Minibinder variants against a copper-binding protein from Pseudomonadota

Target sequence: MTIRNNIILAGLAATCIYFSAATAHHSHGNYEMTEYTHLEGTVMELHWMNPHTWIYLEVQDGNEEAMVWALEGGSPGALLRGGWEPDTIEAGDEITVRCHRLKDDSNGCLLGFIALPGGEEKEFD

Starting binder sequence: DPLLEAMRARIEALETAIAKVQANPQFAPDNAELVKDVFNAATEVTDEAIATGDPKYDKEIAELQRLMAELDDLNRKAWLEYLTEKRRQ

Computed backbone of the complex, before any changes:
Amino acid sequence: MTIRNNIILAGLAATCIYFSAATAHHSHGNYEMTEYTHLEGTVMELHWMNPHTWIYLEVQDGNEEAMVWALEGGSPGALLRGGWEPDTIEAGDEITVRCHRLKDDSNGCLLGFIALPGGEEKEFD
Amino acid sequence: DPLLEAMRARIEALETAIAKVQANPQFAPDNAELVKDVFNAATEVTDEAIATGDPKYDKEIAELQRLMAELDDLNRKAWLEYLTEKRRQ
């Protein structure tokens, strides 16, 4: 009984660590910032909203089943300053991106650059 | 203080939206307008409070940021689940 009570107290200290991890999520600590992942796919949804714009991309990788990726972009204000508009990218568009994927290998990625067909890369953060 | 009152109202709106998304994650499109509206409103008061530089808003800024992060994670997961299932059809 006494040993389990000590483990419960250690669990309360872990709660403080969890709060710090949530703060790091906002600081992009969960993304692999040292390299780019390259994705090509079809836009399923674009959500133009604060505090971050989101793109959901269907990615076909060879013979494997297509997967949906959640791509985190910049805020609407930042993207407007960079020359993007809410309708520049629409559902059904094919795009190529360079992004920083989540460290746990799940299908999340922090956008760096987007290219439309035949166009050059443009920053989307 | 009108700004502080507005911030607290947005905290309550975020808590309500979080509960709604948690209850109905499979219906991400049905929650979309609510989620967009609460995020936009919360961002507006948070940015205004940060711009004052007044530390009396620090607690509410932190709470707004925490709740927006929570809703952001829940909303992203709900959309991934919904779109993954839709693609399989």

Binding was never measured; all structures and outcomes described here are computed predictions.

1. The first trial combined F39I and Q65M in the binder. Of the variant and its parent, the starting design, the better predicted binder was the parent. On helix 3, F39 had rested against target M49 and P51, whereas I39 met target N50. On helix 4, M65 reached target Y18, where glutamine had lacked a stable partner. The binder also shifted, and its N40 lost a hydrogen bond to the target N50 backbone. Losing the ring's packing may have mattered, but neither mutation was tested alone.

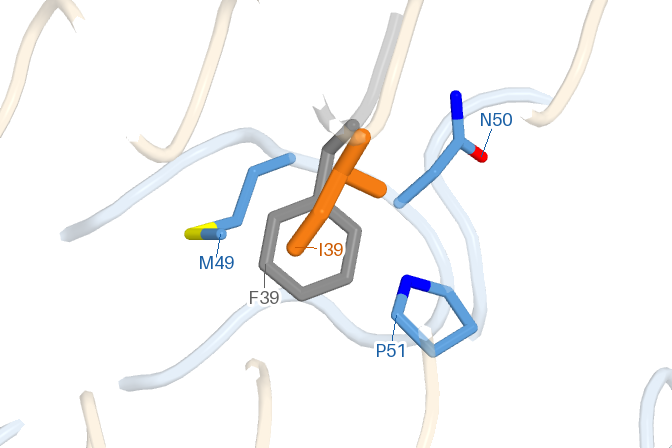
F39I near target M49, N50 and P51, with the parent overlaid on the new pose, the old side chain gray, the new one orange and target residues blue. The close-ups each come from a single predicted structure, whose polar contacts are dashed; the text follows the consensus of the predictions, so the two can differ.

2. T43D, on helix 3, was classed as neutral for predicted affinity. Threonine had touched target N50, and aspartate touched P51 as well. The added charge and contact brought no evident advantage, so threonine stayed.

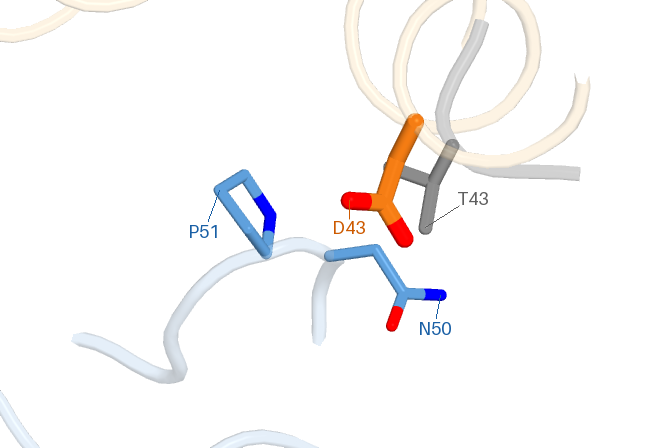
T43D beside target N50 and P51.

3. In the modelled complex, the R87L variant bound more favorably than the parent. On helix 4, arginine had lain against target E58 and A66, with a salt bridge to E65 and a hydrogen bond to the A66 backbone. Leucine gave up those polar bonds but kept the packing and extended it to target M44 and V68, while binder R88 settled against target E65. Covering nonpolar surface plausibly repaid the loss, since exposed polar bonds must compete with water. This variant became the parent.

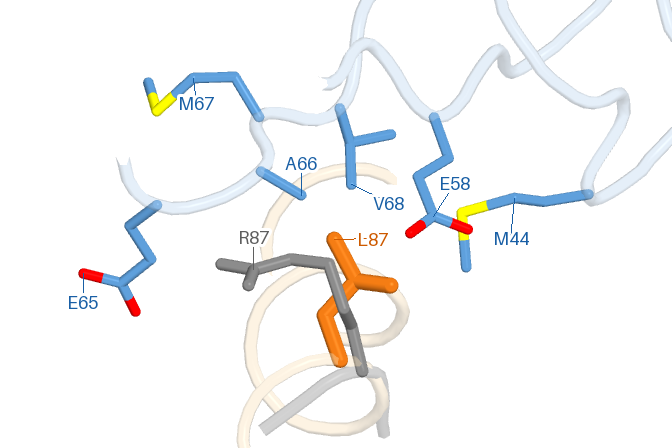
R87L among target M44, E58, E65, A66 and V68.

4. L87W was predicted to be strongly unfavorable for binding. Tryptophan still met target E58 and A66 but lost M44 and V68, and binder R88 no longer lay against target E65. The rigid indole was probably too bulky to sit where leucine had. L87 was retained.

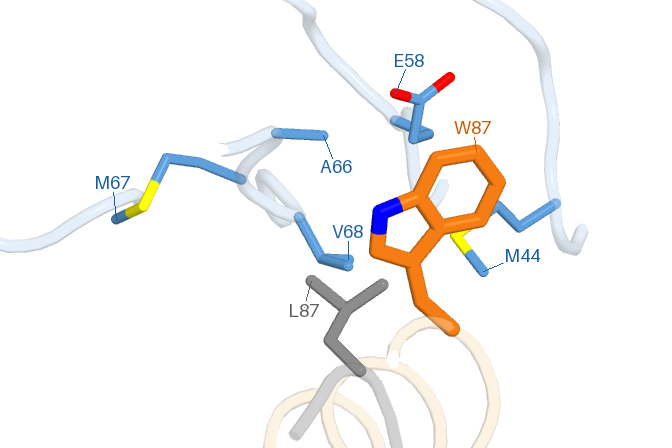
L87W with target M44, E58, A66 and V68.

5. With K36W and T43Y together on helix 3, predicted affinity worsened. K36 had only grazed target W48 and M49, while W36 leaned on H47 and M49. Y43 added target P51 to threonine's contact with N50. These added contacts did not explain the decline, which could not be assigned to either mutation. Both were dropped.

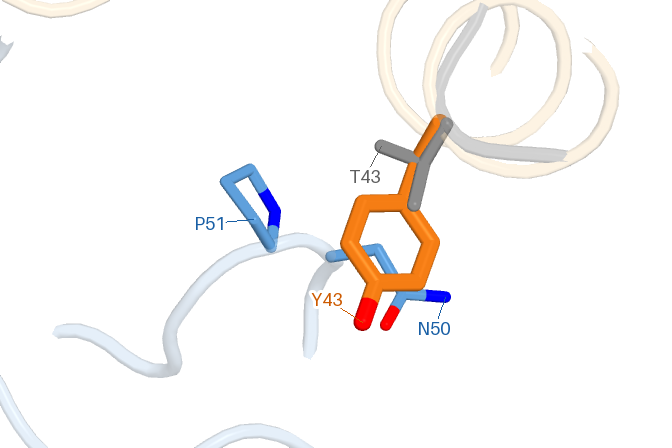
T43Y near target N50 and P51, with the parent overlaid on the new pose.

6. Between the R66Y variant and the parent, neither was the better predicted binder. On helix 4, arginine had merely brushed target H25, and tyrosine made no lasting contact. The position appeared peripheral, and R66 stayed.

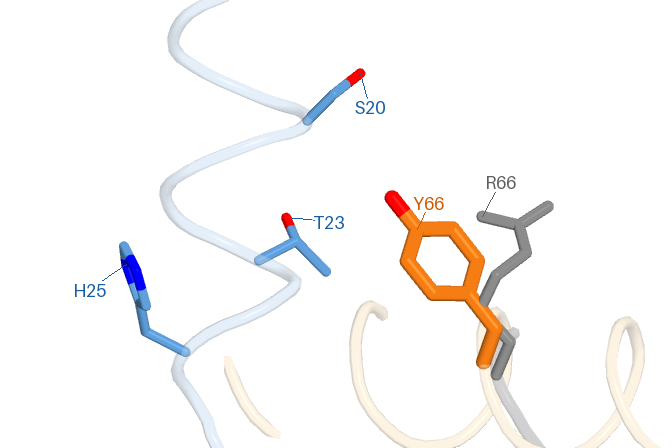
R66Y with target S20, T23 and H25.

7. N40H, on helix 3, fell in the neutral class for predicted affinity. Asparagine had hydrogen-bonded to the side chain and backbone of target N50, which histidine scarcely reached. Elsewhere, binder L87 picked up target M67. The hydrogen bonds seemed dispensable here, but the parent was kept.

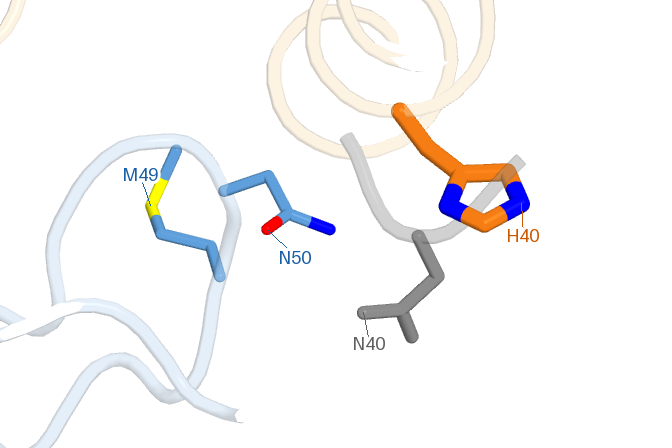
N40H beside target M49 and N50.

8. The D72E variant was computed to bind more favorably than the parent. On helix 4, aspartate had touched and hydrogen-bonded to target W54. Glutamate preserved this, added a hydrogen bond to target H52, and lay against P51 and H52. Its extra methylene probably supplied the necessary reach. The gain came despite a nearby like charge, the target's own E72, and despite binder N40 losing its bond to the target N50 backbone and binder L87 losing target M44 and V68. The mutation was carried forward.

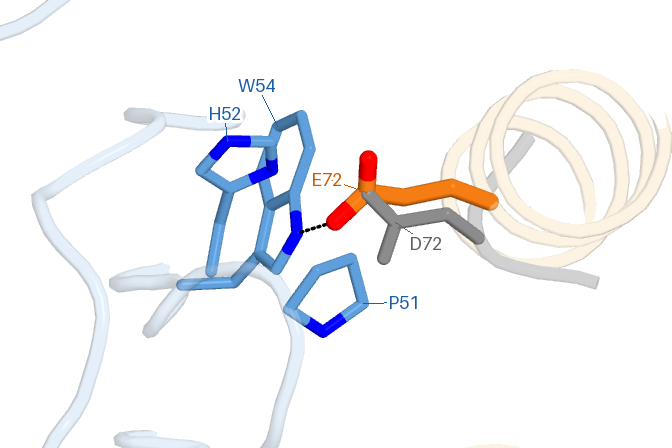
D72E with target P51, H52 and W54.

9. The predicted effect of R88F on binding was neutral. Near the end of helix 4, arginine had formed a salt bridge with target E65 and a hydrogen bond to the target A66 backbone. Phenylalanine kept only the packing against E65, suggesting that these polar bonds gave little net benefit. R88 remained.

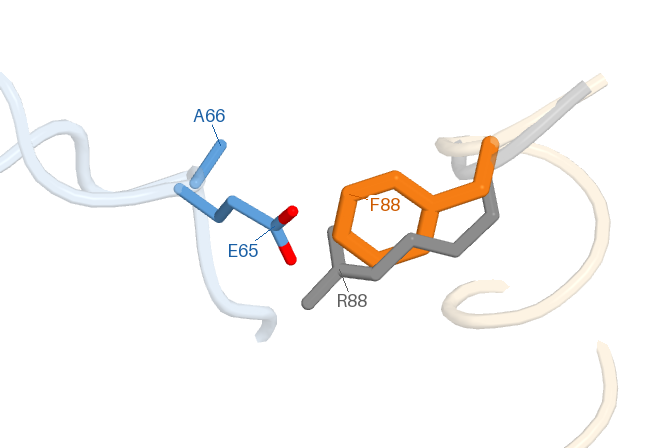
R88F beside target E65 and A66.

10. With E15R, predicted affinity was maintained. Neither side chain at this helix 1 position held a contact with the target, consistent with the tolerance of a charge reversal, although the binder's pose moved. The mutation was not kept.

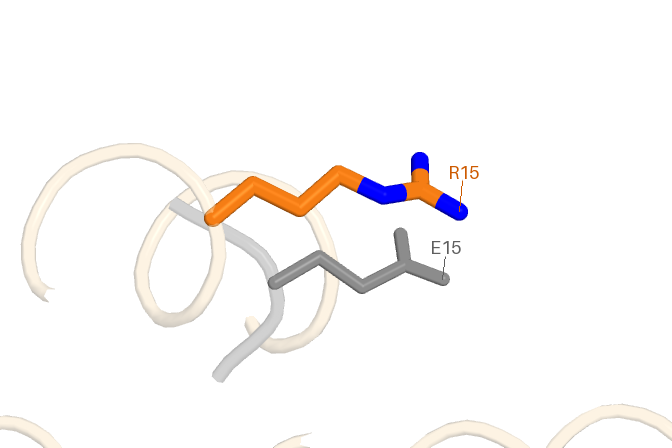
E15R, with no target residue close enough to show.

11. Of the L80W variant and the parent, neither was predicted to bind better. On helix 4, leucine had spanned target Y56, V68, W69 and A70. Tryptophan engaged only V68, through packing and a backbone hydrogen bond. The new bond may have offset the narrower packing. Leucine stayed.

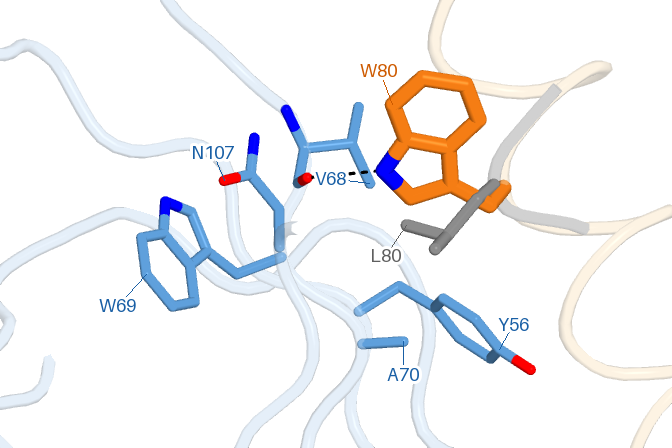
L80W among target Y56, V68, W69 and A70.

12. The pair K20L and R76W was classed as enhancing predicted affinity. Position 20, on helix 1, had no stable target contact before or after. On helix 4, R76 had lain against target W54 and A70, and tryptophan extended this to Y56, L102 and G108. Binder N40 regained its bond to the target N50 backbone, while binder L80 lost target Y56 and A70. A broad ring on this largely nonpolar patch offered a plausible explanation, but the trial did not separate the mutations. Both entered the parent.

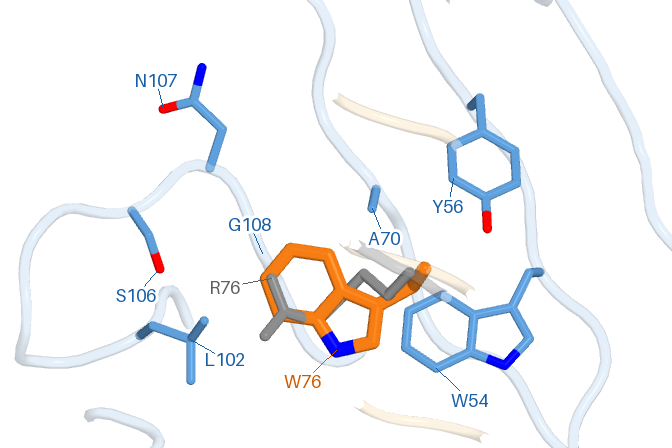
R76W among target W54, Y56, A70, L102 and G108.

13. In the modelled complex, the F39N variant bound about as favorably as the parent. Phenylalanine had covered target M49, N50 and P51, while asparagine met only P51. Binder K36 lost target M49, but binder E72 gained a hydrogen bond to the target H52 backbone, perhaps in compensation. The ring thus appeared nonessential in this parent, though it was retained.

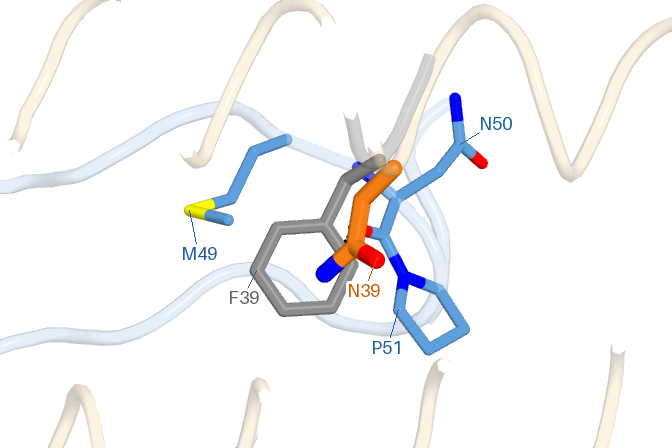
F39N beside target M49, N50 and P51.

14. Combining N40H with L87A was predicted to be neutral for binding. Histidine again gave up the hydrogen bonds to target N50, and alanine touched target M44 in place of E58 and A66. Binder L80 gained target N107, while binder W76 and L83 lost target Y56 and V68, respectively. A small residue at 87 seemed tolerable, at least in this pairing. Neither mutation was kept.

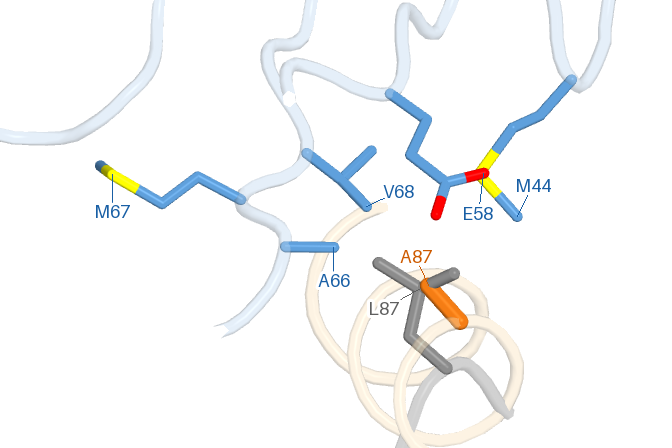
L87A with target M44, E58, A66 and V68.

15. With W76K, predicted affinity held about level. Lysine kept only target W54 and A70, but the binder shifted and its L80 recovered target Y56 and A70. Binder positions 76 and 80 may therefore share the covering of this patch. The result also cautioned against crediting tryptophan alone for trial 12. W76 stayed.

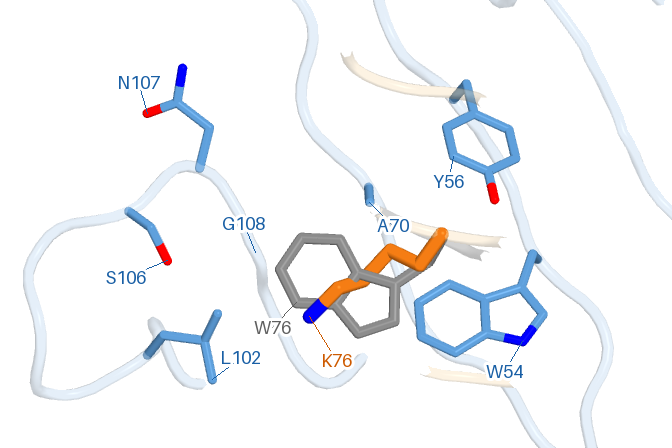
W76K among target W54, Y56, A70, L102 and G108.

16. Between the T84K variant and the parent, the prediction favored neither. On helix 4, threonine had only skimmed target V68, whereas lysine rested against it. Binder R88, however, lost its packing against target E65 and its bond to the target A66 backbone. These changes may have cancelled, and T84 remained.

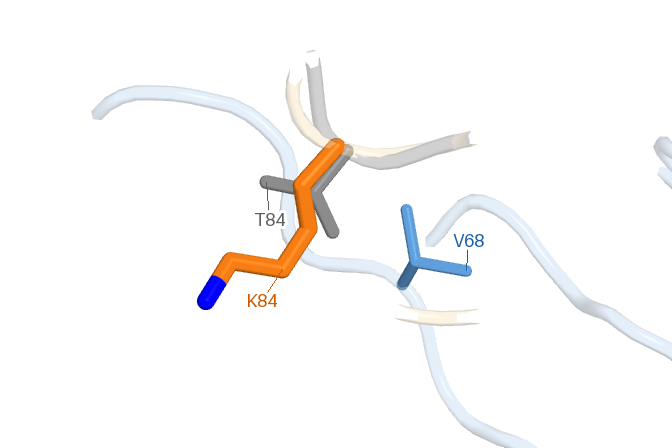
T84K near target V68, with the parent overlaid on the new pose.

17. T43Q was classed as neutral for predicted affinity. Glutamine lay against target N50 as threonine had, finding no new partner with its longer side chain. The parent was unchanged.

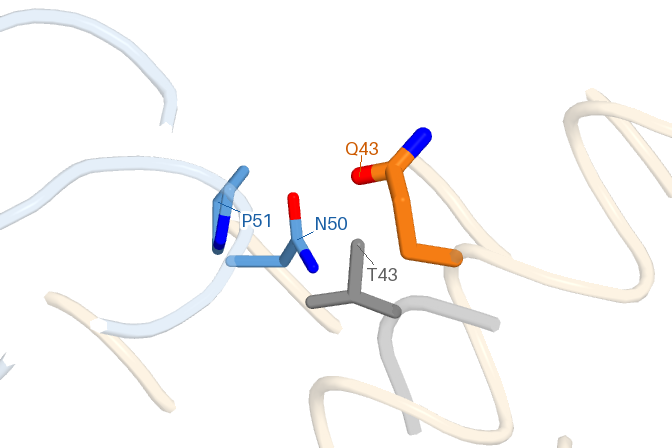
T43Q beside target N50 and P51.

The best design overall came from trial 12. It carried K20L, D72E, R76W and R87L, had a confidently modelled interface, and was predicted to bind far better than the start.

Final binder sequence: DPLLEAMRARIEALETAIALVQANPQFAPDNAELVKDVFNAATEVTDEAIATGDPKYDKEIAELQRLMAELEDLNWKAWLEYLTEKLRQ

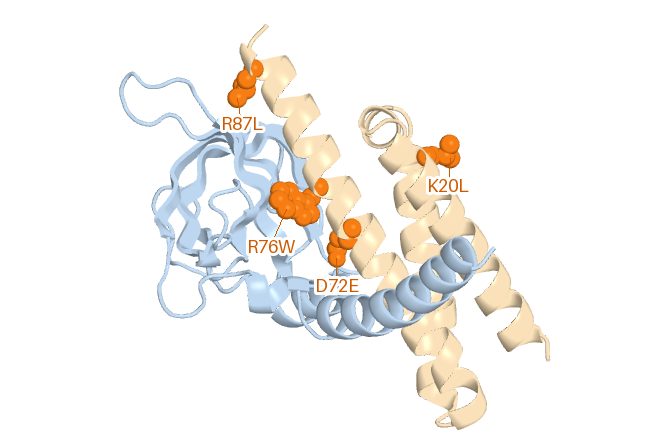
The final complex, with the target pale blue, the binder pale orange and the side chains that differ from the start as orange spheres.

The predictions favored an interface carried mainly by binder helix 4. Position 72 did better with glutamate than aspartate, probably because it could hydrogen-bond to both target H52 and W54. Binder W76, W79, L80 and L83 covered the strand surface around target W54, Y56, V68 and A70, suggesting a preference for side chains with ample nonpolar surface. Lysine at 76 and tryptophan at 80 served about equally well, however, and positions 79 and 83 were never varied. At binder position 87, leucine was favored over arginine, and alanine was tolerated alongside N40H.

On helix 3, binder K36, F39, N40 and T43 met the target loop from M49 to P51. Single polar substitutions at 39, 40 and 43 changed little, as did removing the salt bridge made by binder R88 on helix 4. The predictions argued against F39I with Q65M, against the paired large aromatics at 36 and 43, and most strongly against tryptophan at 87.